# Antibody variants against a Flavobacteriaceae cupin

The target is a cupin type-2 domain-containing protein from Flavobacteriaceae.

Target sequence: MYQINDTIKNQAFNKLQVSKLNDGPAETLLISLEKDATFPEHTAPRDAQIIVLEGEINFHINSEVYPIKTHQDFKFPKDIPHWVKAMENSKFLIIR

Starting Fv, with heavy (H:) and light (L:) chains each numbered sequentially: VH: DVQLQESGPSLVKPSQTLSLTCSVTGDSDDDDNLSWIRKFPGNRLEYMGFVINSVITYYNPSLKSRISITRDTSKNQYYLDLNSVTTEDTATYYCANENLEYWGQGTLVTVSA VL: DIVLTQSPATLSVTPGNSVSLSCRASQSVRNRLHWYQQKSHESPRLLIKYASTLESGIPSRFSGSGSGTDFTLSINSVETEDFGMYFCQQDKKYPVTFGGGTKLEIK

This is the structural model for those sequences.
């Protein structure tokens, strides 16, 4: 049965919150990152894409900083350490 | 209501792997995450790391590659493995939610020959 | 790592009196400083989040203040159930770190 999902709409801001929206051939994660909170340094197991749904984040990789704003996307490779700082309450997808 | 309970051996020999389980009961939402924290003799607390959604992990650099935090989704249990322990790893080990808002009761692990 | 230094290490107080506990950070954590209480044989209990926001269910005699590097937990009219350890914790920068604690004991 097909169903409308409200997870993106309803996921709260409380430091770092993560939900898995899709776990098929591609994985889609929803991140809610409270203003001034950090998604600490980690790696992705596959090449990934970030899509910012609301807010603004600073994406840190290889000692560089990429500010990504609402409705912008950004791609990054697997196995490279990265971390994220939210400049505002932000929701973004990670597709990988 | 979420309840967290640590379990595992209370005594581990040096050079072995310390393995602990955190069991989660009572809640289903926003509970796909867990952190491990330990308290050394002398009341020093150390954040060890977290796992979120079985796919995102963070480990304190002080523990390097010695630590592994995992989840068994079928049992609603989380695991801590700490390799190559020494007497300096003697501590009370706590599990908590990722944001450290609610904690288990803790389990004392002694590393001794 | 951000080092949190708590003082005093031990604070003796007669119930009914008020106390202040200090936490100093080695670099600014802005308002991302939280306070916990831990009594003997219990797990830590969140008291104050974001320097000054009282956690639900915590008595109003607890309050927090400060920002940046200097933070204070105040307990107005200490009660006998307040004795135990108090820790500050920061999550501005990973790894999350805790202070060394202040033991609040009966005078």
């Amino acid at each position: 049965m097909y169903q409308i999902n409200d997870t993106i709409k309803n996921q709260a801001f409380n430091k770092l919150q993560v939900s898995k929206l899709n776990d098929g051939p591609a994985e889609t994660l929803l991140i809610s990152l409270e203003k001034d909170a950090t998604f600490p340094e980690h790696t992705a197991p596959r090449d990934a894409q970030i899509i910012v749904l609301e807010g603004e984040i600073n994406f840190h990789i290889n000692s560089e900083v990429y500010p990504i704003k609402t409705h912008q996307d950004f791609k990054f490779p697997k196995d490279i350490p990265h971390w994220v700082k939210a400049m505002e309450n932000s929701k973004f997808l990670i597709i990988r | 209501d979420v309840q967290l309970q640590e379990s595992g051996p209370s005594l581990v020999k040096p050079s072995q792997t310390l393995s602990l389980t955190c069991s989660v009961t009572g809640d289903s939402d926003d509970d796909d995450n867990l952190s491990w924290i330990r308290k050394f003799p002398g009341n020093r607390l150390e954040y060890m790391g977290f796992v979120i959604n079985s796919v995102i992990t963070y480990y304190n650099p002080s523990l390097k590659s010695r630590i592994s935090i995992t989840r068994d989704t079928s049992k609603n249990q989380y695991y801590l493995d700490l390799n190559s322990v020494t007497t300096e790893d003697t501590a009370t080990y706590y599990c908590a939610n990722e944001n450290l808002e609610y904690w288990g009761q803790g389990t004392l692990v002694t590393v001794s020959a | 790592d951000i080092v949190l230094t708590q003082s005093p290490a031990t604070l003796s107080v007669t119930p009914g009196n008020s106390v202040s506990l200090s936490c100093r950070a080695s670099q600014s954590v802005r308002n991302r400083l939280h306070w916990y209480q831990q009594k003997s044989h219990e797990s830590p209990r969140l008291l104050i989040k974001y320097a000054s926001t009282l956690e639900s269910g915590i008595p109003s005699r607890f309050s927090g203040s400060g920002s940046g590097t200097d933070f204070t937990l105040s307990i107005n009219s200490v009660e006998t159930e307040d004795f135990g350890m108090y820790f500050c914790q920061q999550d501005k920068k990973y790894p999350v770190t805790f202070g060394g604690g202040t033991k609040l004991e009966i005078k």

All structures and binding changes were computed, and none was checked by experiment.

## CDR-H2 and the light-chain loops

Step 1 combined H:I56M, H:Y58W and H:N99G. H:Ile56 had packed against target Val18, Leu29 and Phe39, H:Tyr58 against Pro40, and H:Asn99 against Lys15 while hydrogen-bonding to the Asn14 backbone. The variant was predicted to bind far less strongly than the starting design. No reliable pose emerged, and no single replacement could be blamed.

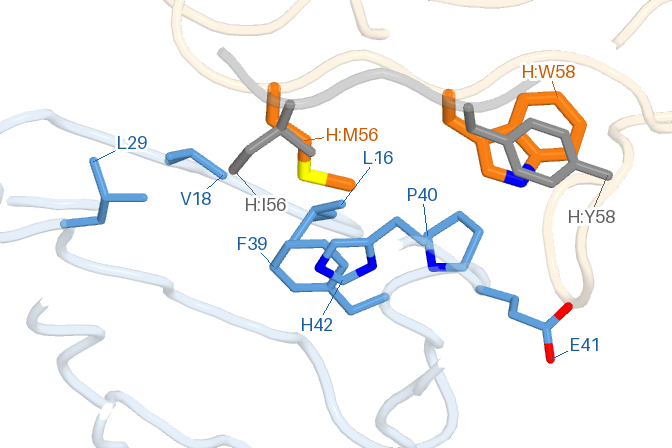
H:I56M and H:Y58W near target Val18, Phe39 and Pro40, with old side chains gray, new ones orange and target residues blue. Dashes in these pictures mark polar contacts in a single prediction; the text follows the consensus of the predictions, so the two can differ.

Step 2 made L:R32K in CDR-L1, where arginine lay against target Asp36 and Ala37. This binder was predicted to underperform the running best. Lysine only grazed those residues, and L:Tyr94 lost contact with Thr38. Arginine's broad, flat tip may have covered this loop better.

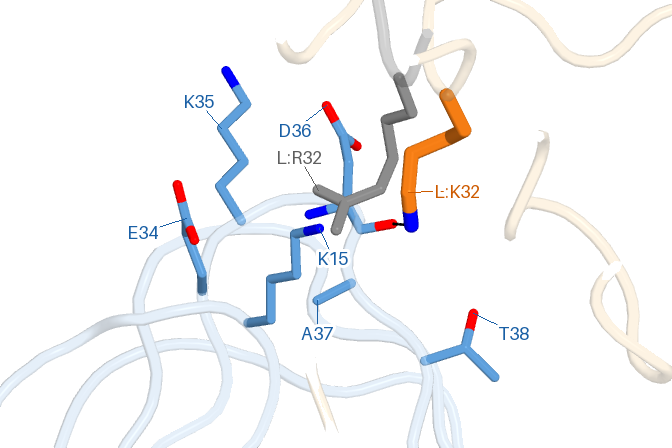
L:R32K beside target Asp36, Ala37 and Thr38.

Step 3 introduced H:I52V, H:N53A and H:S54G in CDR-H2. H:Ile52 had touched target Leu16 and Val18, H:Asn53 had hydrogen-bonded to the Val18 backbone, and H:Ser54 had no steady partner. Per the model, the trio greatly boosted affinity, and it became the running best. H:Val52 packed against Val18 and Phe39, H:Ala53 against Val18, H:Ile56 against His42 and H:Glu98 against Leu16. Smaller side chains plausibly let the loop settle against the hydrophobic surface, though their individual contributions were unknown.

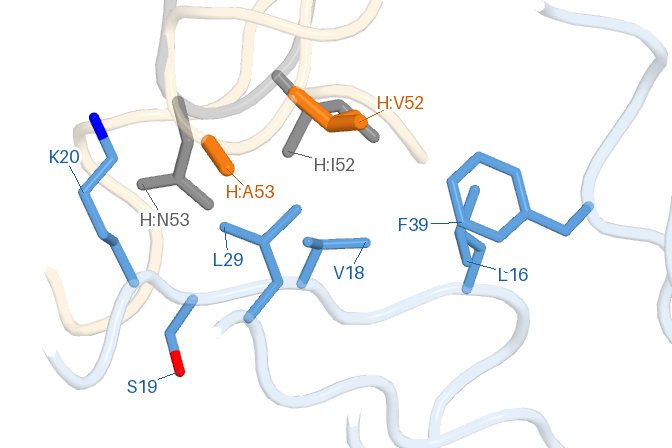
H:I52V and H:N53A near target Leu16, Val18 and Phe39.

Step 4 tried L:K92N in CDR-L3, where lysine just brushed target Thr38. Predicted binding deteriorated sharply. Asparagine was equally peripheral, but L:Arg30 traded its Asp36 salt bridge for a backbone hydrogen bond and packing, and L:Arg32 lost Asp36. The effect seemed indirect, and the contacts hardly explained its size.

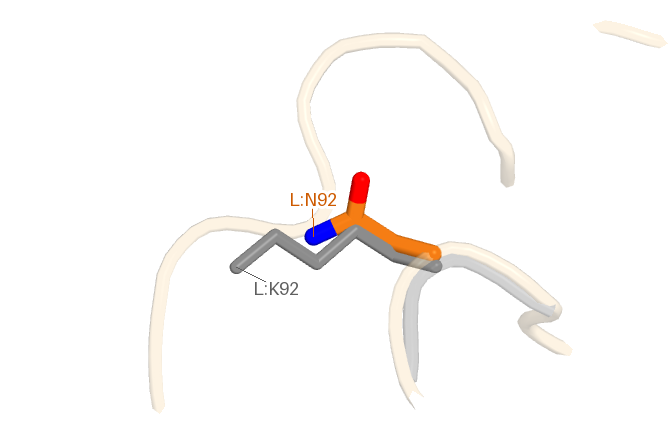
Close-up of L:K92N, with no target residue near enough to be drawn.

Step 5 made H:V55D, replacing a valine that skimmed target Lys20, Glu27 and Arg96. Its predicted binding was judged better, making it the running best. Aspartate had no steady contact, but H:Ala53 reached Ser19 and the H:Gly54 backbone hydrogen-bonded to Arg96, while H:Val52 lost Phe39 and H:Ile56 lost Leu29. Aspartate may have favored a different turn shape or suited the nearby positive charges.

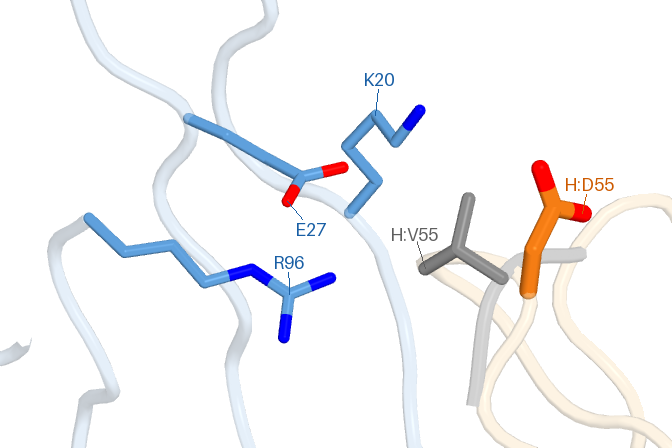
H:V55D near target Lys20, Glu27 and Arg96.

Step 6 tested H:Y58W alone, at the ring resting on target Pro40. The variant was expected to bind about as strongly as the running best and was not kept. Tryptophan also packed on Pro40, suggesting that either aromatic face could serve.

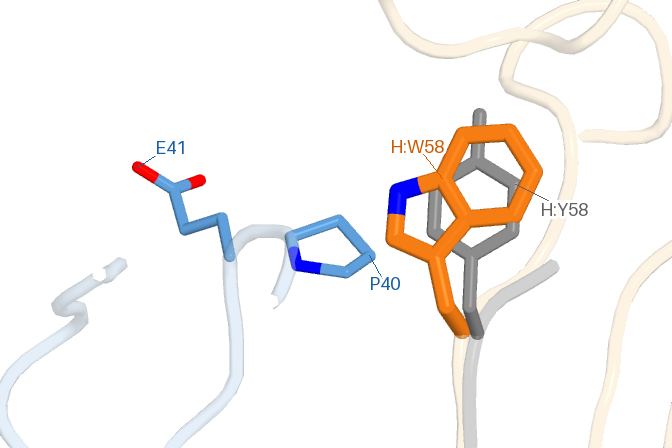
H:Y58W beside target Pro40 and Glu41.

## Target Glu34 and the surrounding surface

Step 7 paired L:R32K with L:Y50R in CDR-L2. L:Arg32 had touched target Ala37, and L:Tyr50 had hydrogen-bonded to Glu34. In the prediction, this binder performed like the running best, which stayed. Both new residues formed salt bridges with Glu34, and hydrogen bonds linked L:Lys32 to the Lys35 backbone and L:Arg50 to Asn14. These gains may only have offset the cost of stripping water from charged groups.

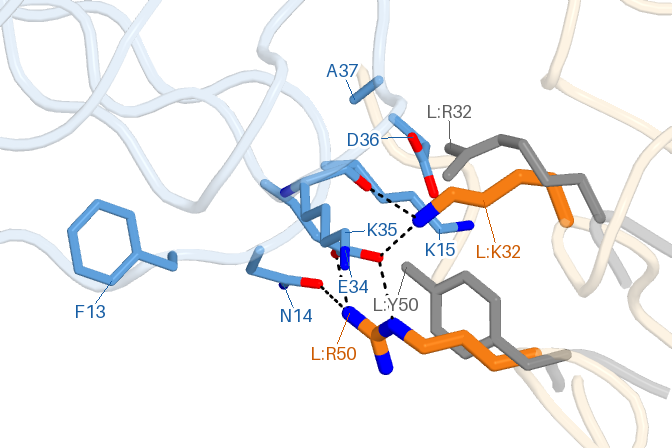
L:R32K and L:Y50R around target Asn14, Glu34 and Lys35.

Step 8 combined H:A53M, H:G54A and L:Y50E. The old residues had contacted target Val18 and Ser19, Arg96, and Glu34, respectively. Per the model, affinity dropped steeply. H:Met53 reached Lys20, and H:Ala54 touched Leu29 while retaining the Arg96 bond. However, L:Glu50 faced the like-charged Glu34, L:Arg32 approached Lys15, and both CDR-H3 hydrogen bonds to Asn14 disappeared. Repulsion was a plausible cause, although added CDR-H2 bulk could have contributed.

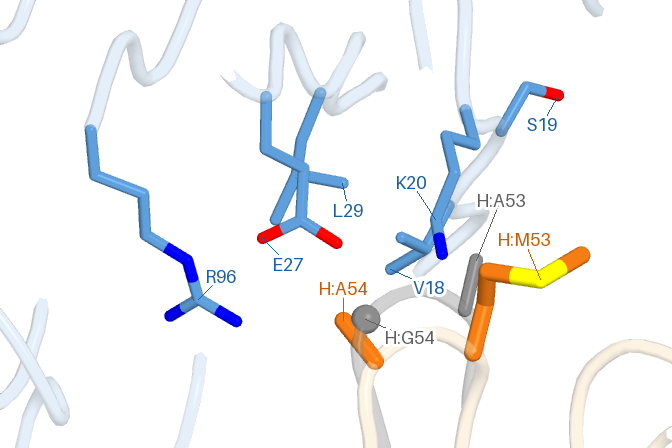
H:A53M and H:G54A near target Val18, Lys20, Leu29 and Arg96.

Step 9 brought in H:N33W and L:Y94D. H:Asn33, in CDR-H1, had hydrogen-bonded to the target's Leu16 backbone, and L:Tyr94, in CDR-L3, had packed on Pro40. Computed binding weakened. The pose shifted, with H:Trp33 against Leu16 and L:Asp94 salt-bridged to Lys15. These contacts apparently did not repay the packing lost at Pro40, Val18 and Ser19.

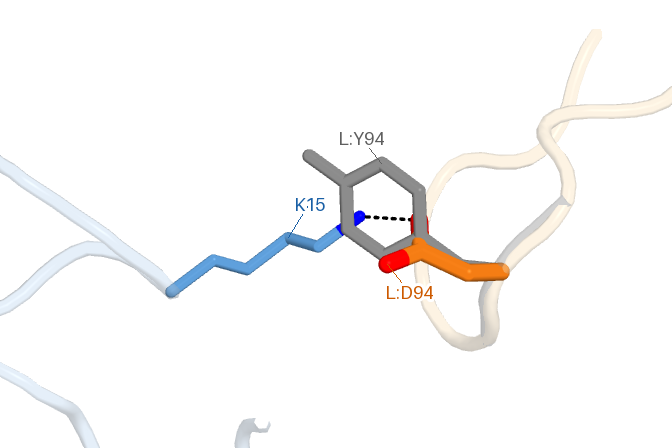
L:Y94D near target Lys15, with the old binder superposed on the new pose.

## CDR-H3 and the Pro40 patch

Step 10 made H:N99L and H:E101D in CDR-H3. Both original residues had hydrogen-bonded to target Asn14, and H:Asn99 also packed against it and Lys15. Predicted binding was judged worse than that of the running best. Leucine retained only the packing, and the shorter aspartate had no steady contact, so losing both bonds may have mattered.

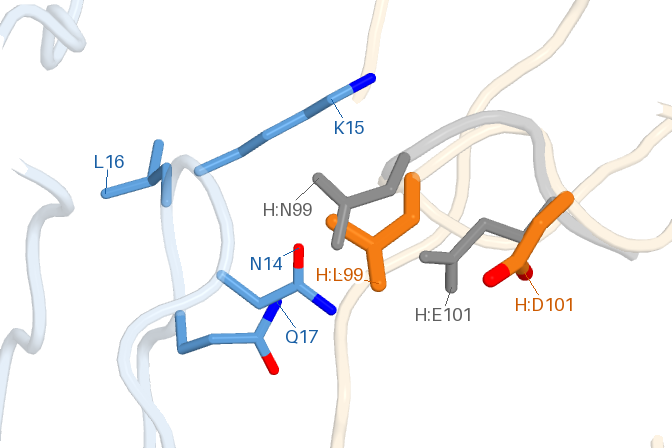
H:N99L and H:E101D beside target Asn14 and Lys15.

Step 11 isolated H:N99G, removing that same side chain from target Asn14 and Lys15. The variant was predicted to bind about as strongly as the running best and was set aside. Glycine made a backbone hydrogen bond to Lys15, while L:His34 lost its bond to that residue. Asparagine thus looked dispensable here, at least with H:Glu101 present.

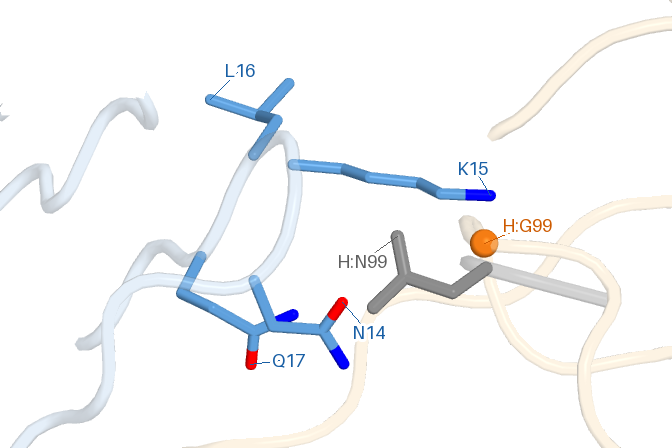
H:N99G beside target Asn14, Lys15 and Leu16.

Step 12 combined H:I56W and L:Y94R, at residues that had packed against target Phe39 and His42, and Pro40, respectively. This binder was predicted to fall far short of the running best. The model could not place it confidently, so crowding by tryptophan and loss of the tyrosine ring remained guesses.

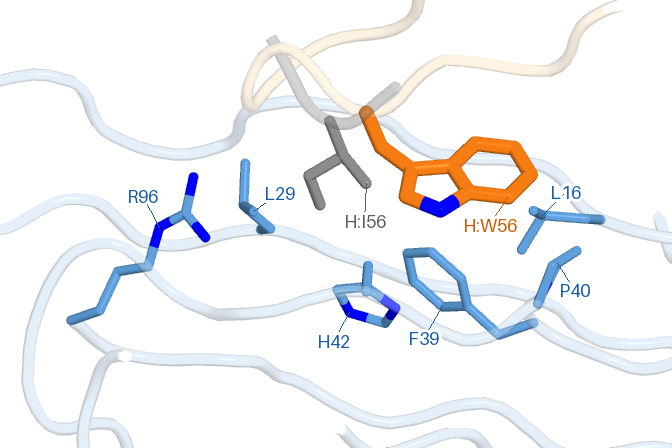
H:I56W near target Leu29, Phe39 and His42.

Step 13 paired L:R30Y with L:Y94V. L:Arg30 had formed a salt bridge with target Asp36, despite lying near Lys85, and L:Tyr94 had covered Pro40. The model indicated a large drop in affinity. L:Tyr30 scarcely reached Asp36, and L:Val94 merely grazed Thr38 and Pro40. Losing the charge pair, the ring or both was the likely cause.

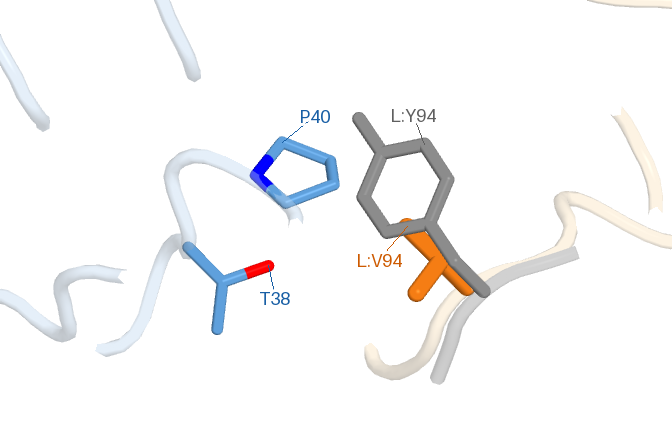
L:Y94V beside target Thr38 and Pro40.

Step 14 made H:E98K in CDR-H3, where glutamate hydrogen-bonded to target Gln17. Modelled binding persisted essentially unchanged, and the running best stood. Lysine packed on Leu16 instead, and L:Arg32 gained a salt bridge to Glu34. Neither the negative charge nor the Gln17 bond seemed essential.

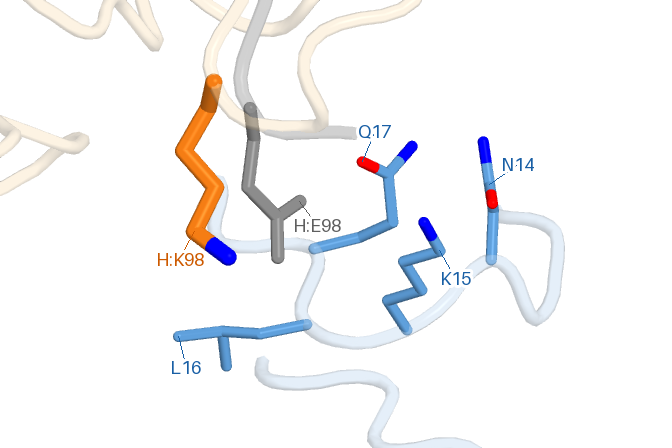
H:E98K near target Leu16 and Gln17.

Step 15 combined H:D29I and H:E98V. H:Asp29, in CDR-H1, had no steady partner, while H:Glu98 bonded to target Gln17. Predicted binding was judged better, and this became the running best. H:Ile29 made no lasting contact and H:Val98 only brushed Leu16. Elsewhere, H:Asn33 gained packing on Val18, H:Phe50 on Phe39, and L:Arg32 formed a salt bridge with Asp36. Either replacement may have helped seat the neighboring residues.

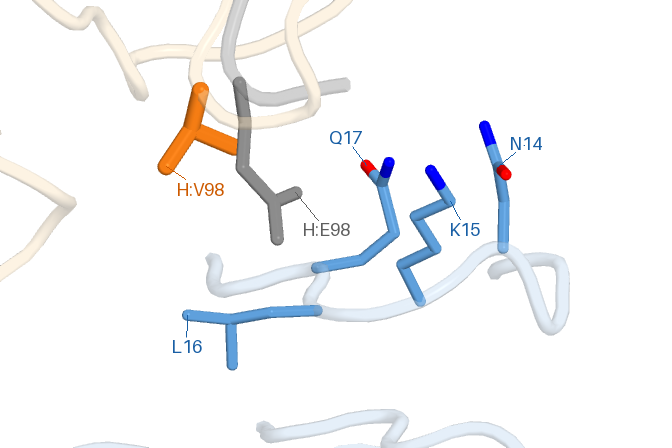
H:E98V near target Lys15, Leu16 and Gln17.

## Target Val18 and the light-chain contacts

Step 16 introduced H:V52G and H:Y58F, at residues resting on target Val18 and Pro40, respectively. The variant was predicted to bind less strongly than the running best. Phenylalanine retained Pro40, but glycine had no steady contact, H:Phe50 lost Phe39, and the bridge from L:Arg32 to Asp36 broke. A gap at H:52 seemed the likelier cause, although it was not tested alone.

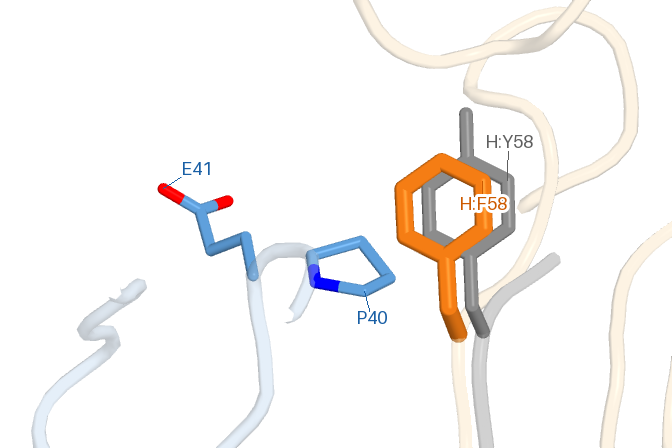
H:Y58F beside target Pro40 and Glu41.

Step 17 combined L:R30K, L:Y50F and L:Y94D. L:Arg30 had paired with target Asp36, L:Tyr50 had packed on Lys15 and Glu34 while hydrogen-bonding to the latter, and L:Tyr94 had covered Thr38 and Pro40. This binder was expected to underperform the running best. L:Asp94 hydrogen-bonded to Thr38 and still touched Pro40, but L:Phe50 kept only its packing and both Asp36 salt bridges vanished. Even conservative replacements may have sacrificed useful polar contacts.

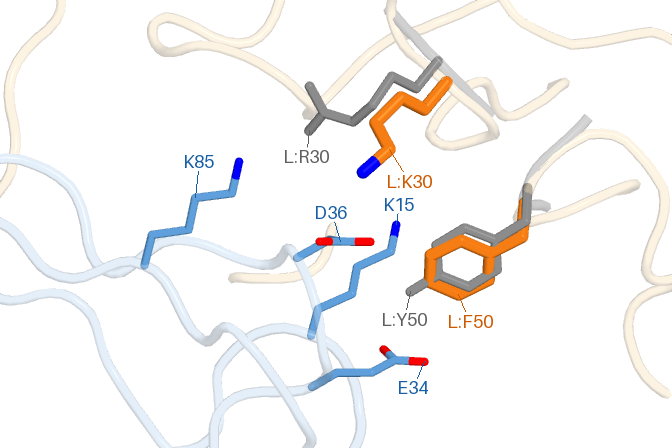
L:R30K and L:Y50F near target Lys15, Glu34 and Asp36.

Step 18 made H:V52R, replacing the valine against target Val18. Per the model, this greatly lowered affinity. No trustworthy pose was found, but a long, charged side chain would plausibly fit this hydrophobic site poorly.

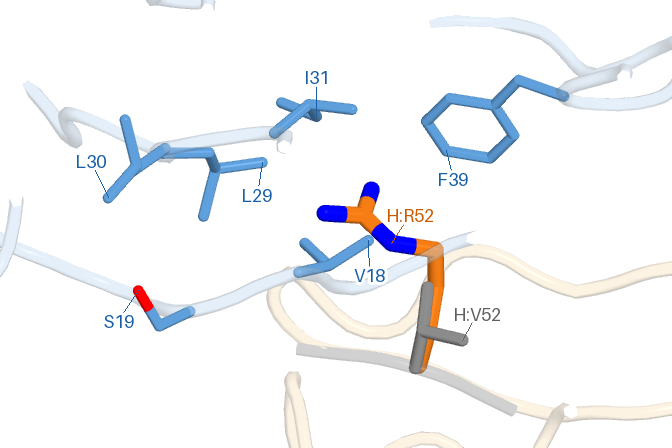
H:V52R superposed on the earlier design's pose, near target Val18, Leu29, Ile31 and Phe39.

## The interface as a whole

The best design overall came from step 15 and carried H:D29I, H:I52V, H:N53A, H:S54G, H:V55D and H:E98V. It had a confidently modelled interface and was predicted to bind far better than the start.

Final sequence: VH: DVQLQESGPSLVKPSQTLSLTCSVTGDSIDDDNLSWIRKFPGNRLEYMGFVVAGDITYYNPSLKSRISITRDTSKNQYYLDLNSVTTEDTATYYCANVNLEYWGQGTLVTVSA VL: DIVLTQSPATLSVTPGNSVSLSCRASQSVRNRLHWYQQKSHESPRLLIKYASTLESGIPSRFSGSGSGTDFTLSINSVETEDFGMYFCQQDKKYPVTFGGGTKLEIK

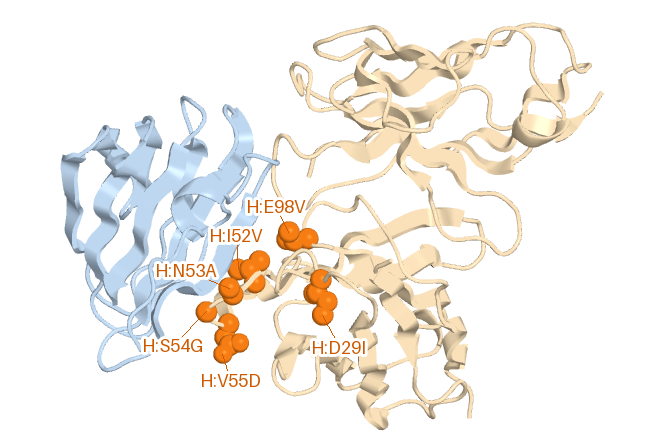
The final complex, with the target pale blue, the binder pale orange and side chains differing from the start as orange spheres.

The predictions favored a compact CDR-H2 against target Val18, Ser19 and Phe39: valine at H:52, small residues at H:53 and H:54, aspartate at H:55, and the original H:Ile56. Target Pro40 was best served by the aromatic rings of H:Phe50, H:Tyr58 and L:Tyr94, with tryptophan tolerated at H:58.

At the polar edge, they favored retaining L:Arg30 and L:Arg32 for target Asp36, a hydrogen-bond donor at L:50 for Glu34, and H:Glu101 for Asn14. L:Asp91 paired with Lys15 but was never varied. H:98 and H:99 were more permissive, and the hydrophobic pair H:Ile29 and H:Val98 helped together.

The predictions argued most directly against arginine at H:52, asparagine at L:92 and lysine alone at L:32. Evidence from combined replacements also discouraged emptying H:52, changing H:Ile56, removing the L:94 ring and placing an acid opposite target Glu34.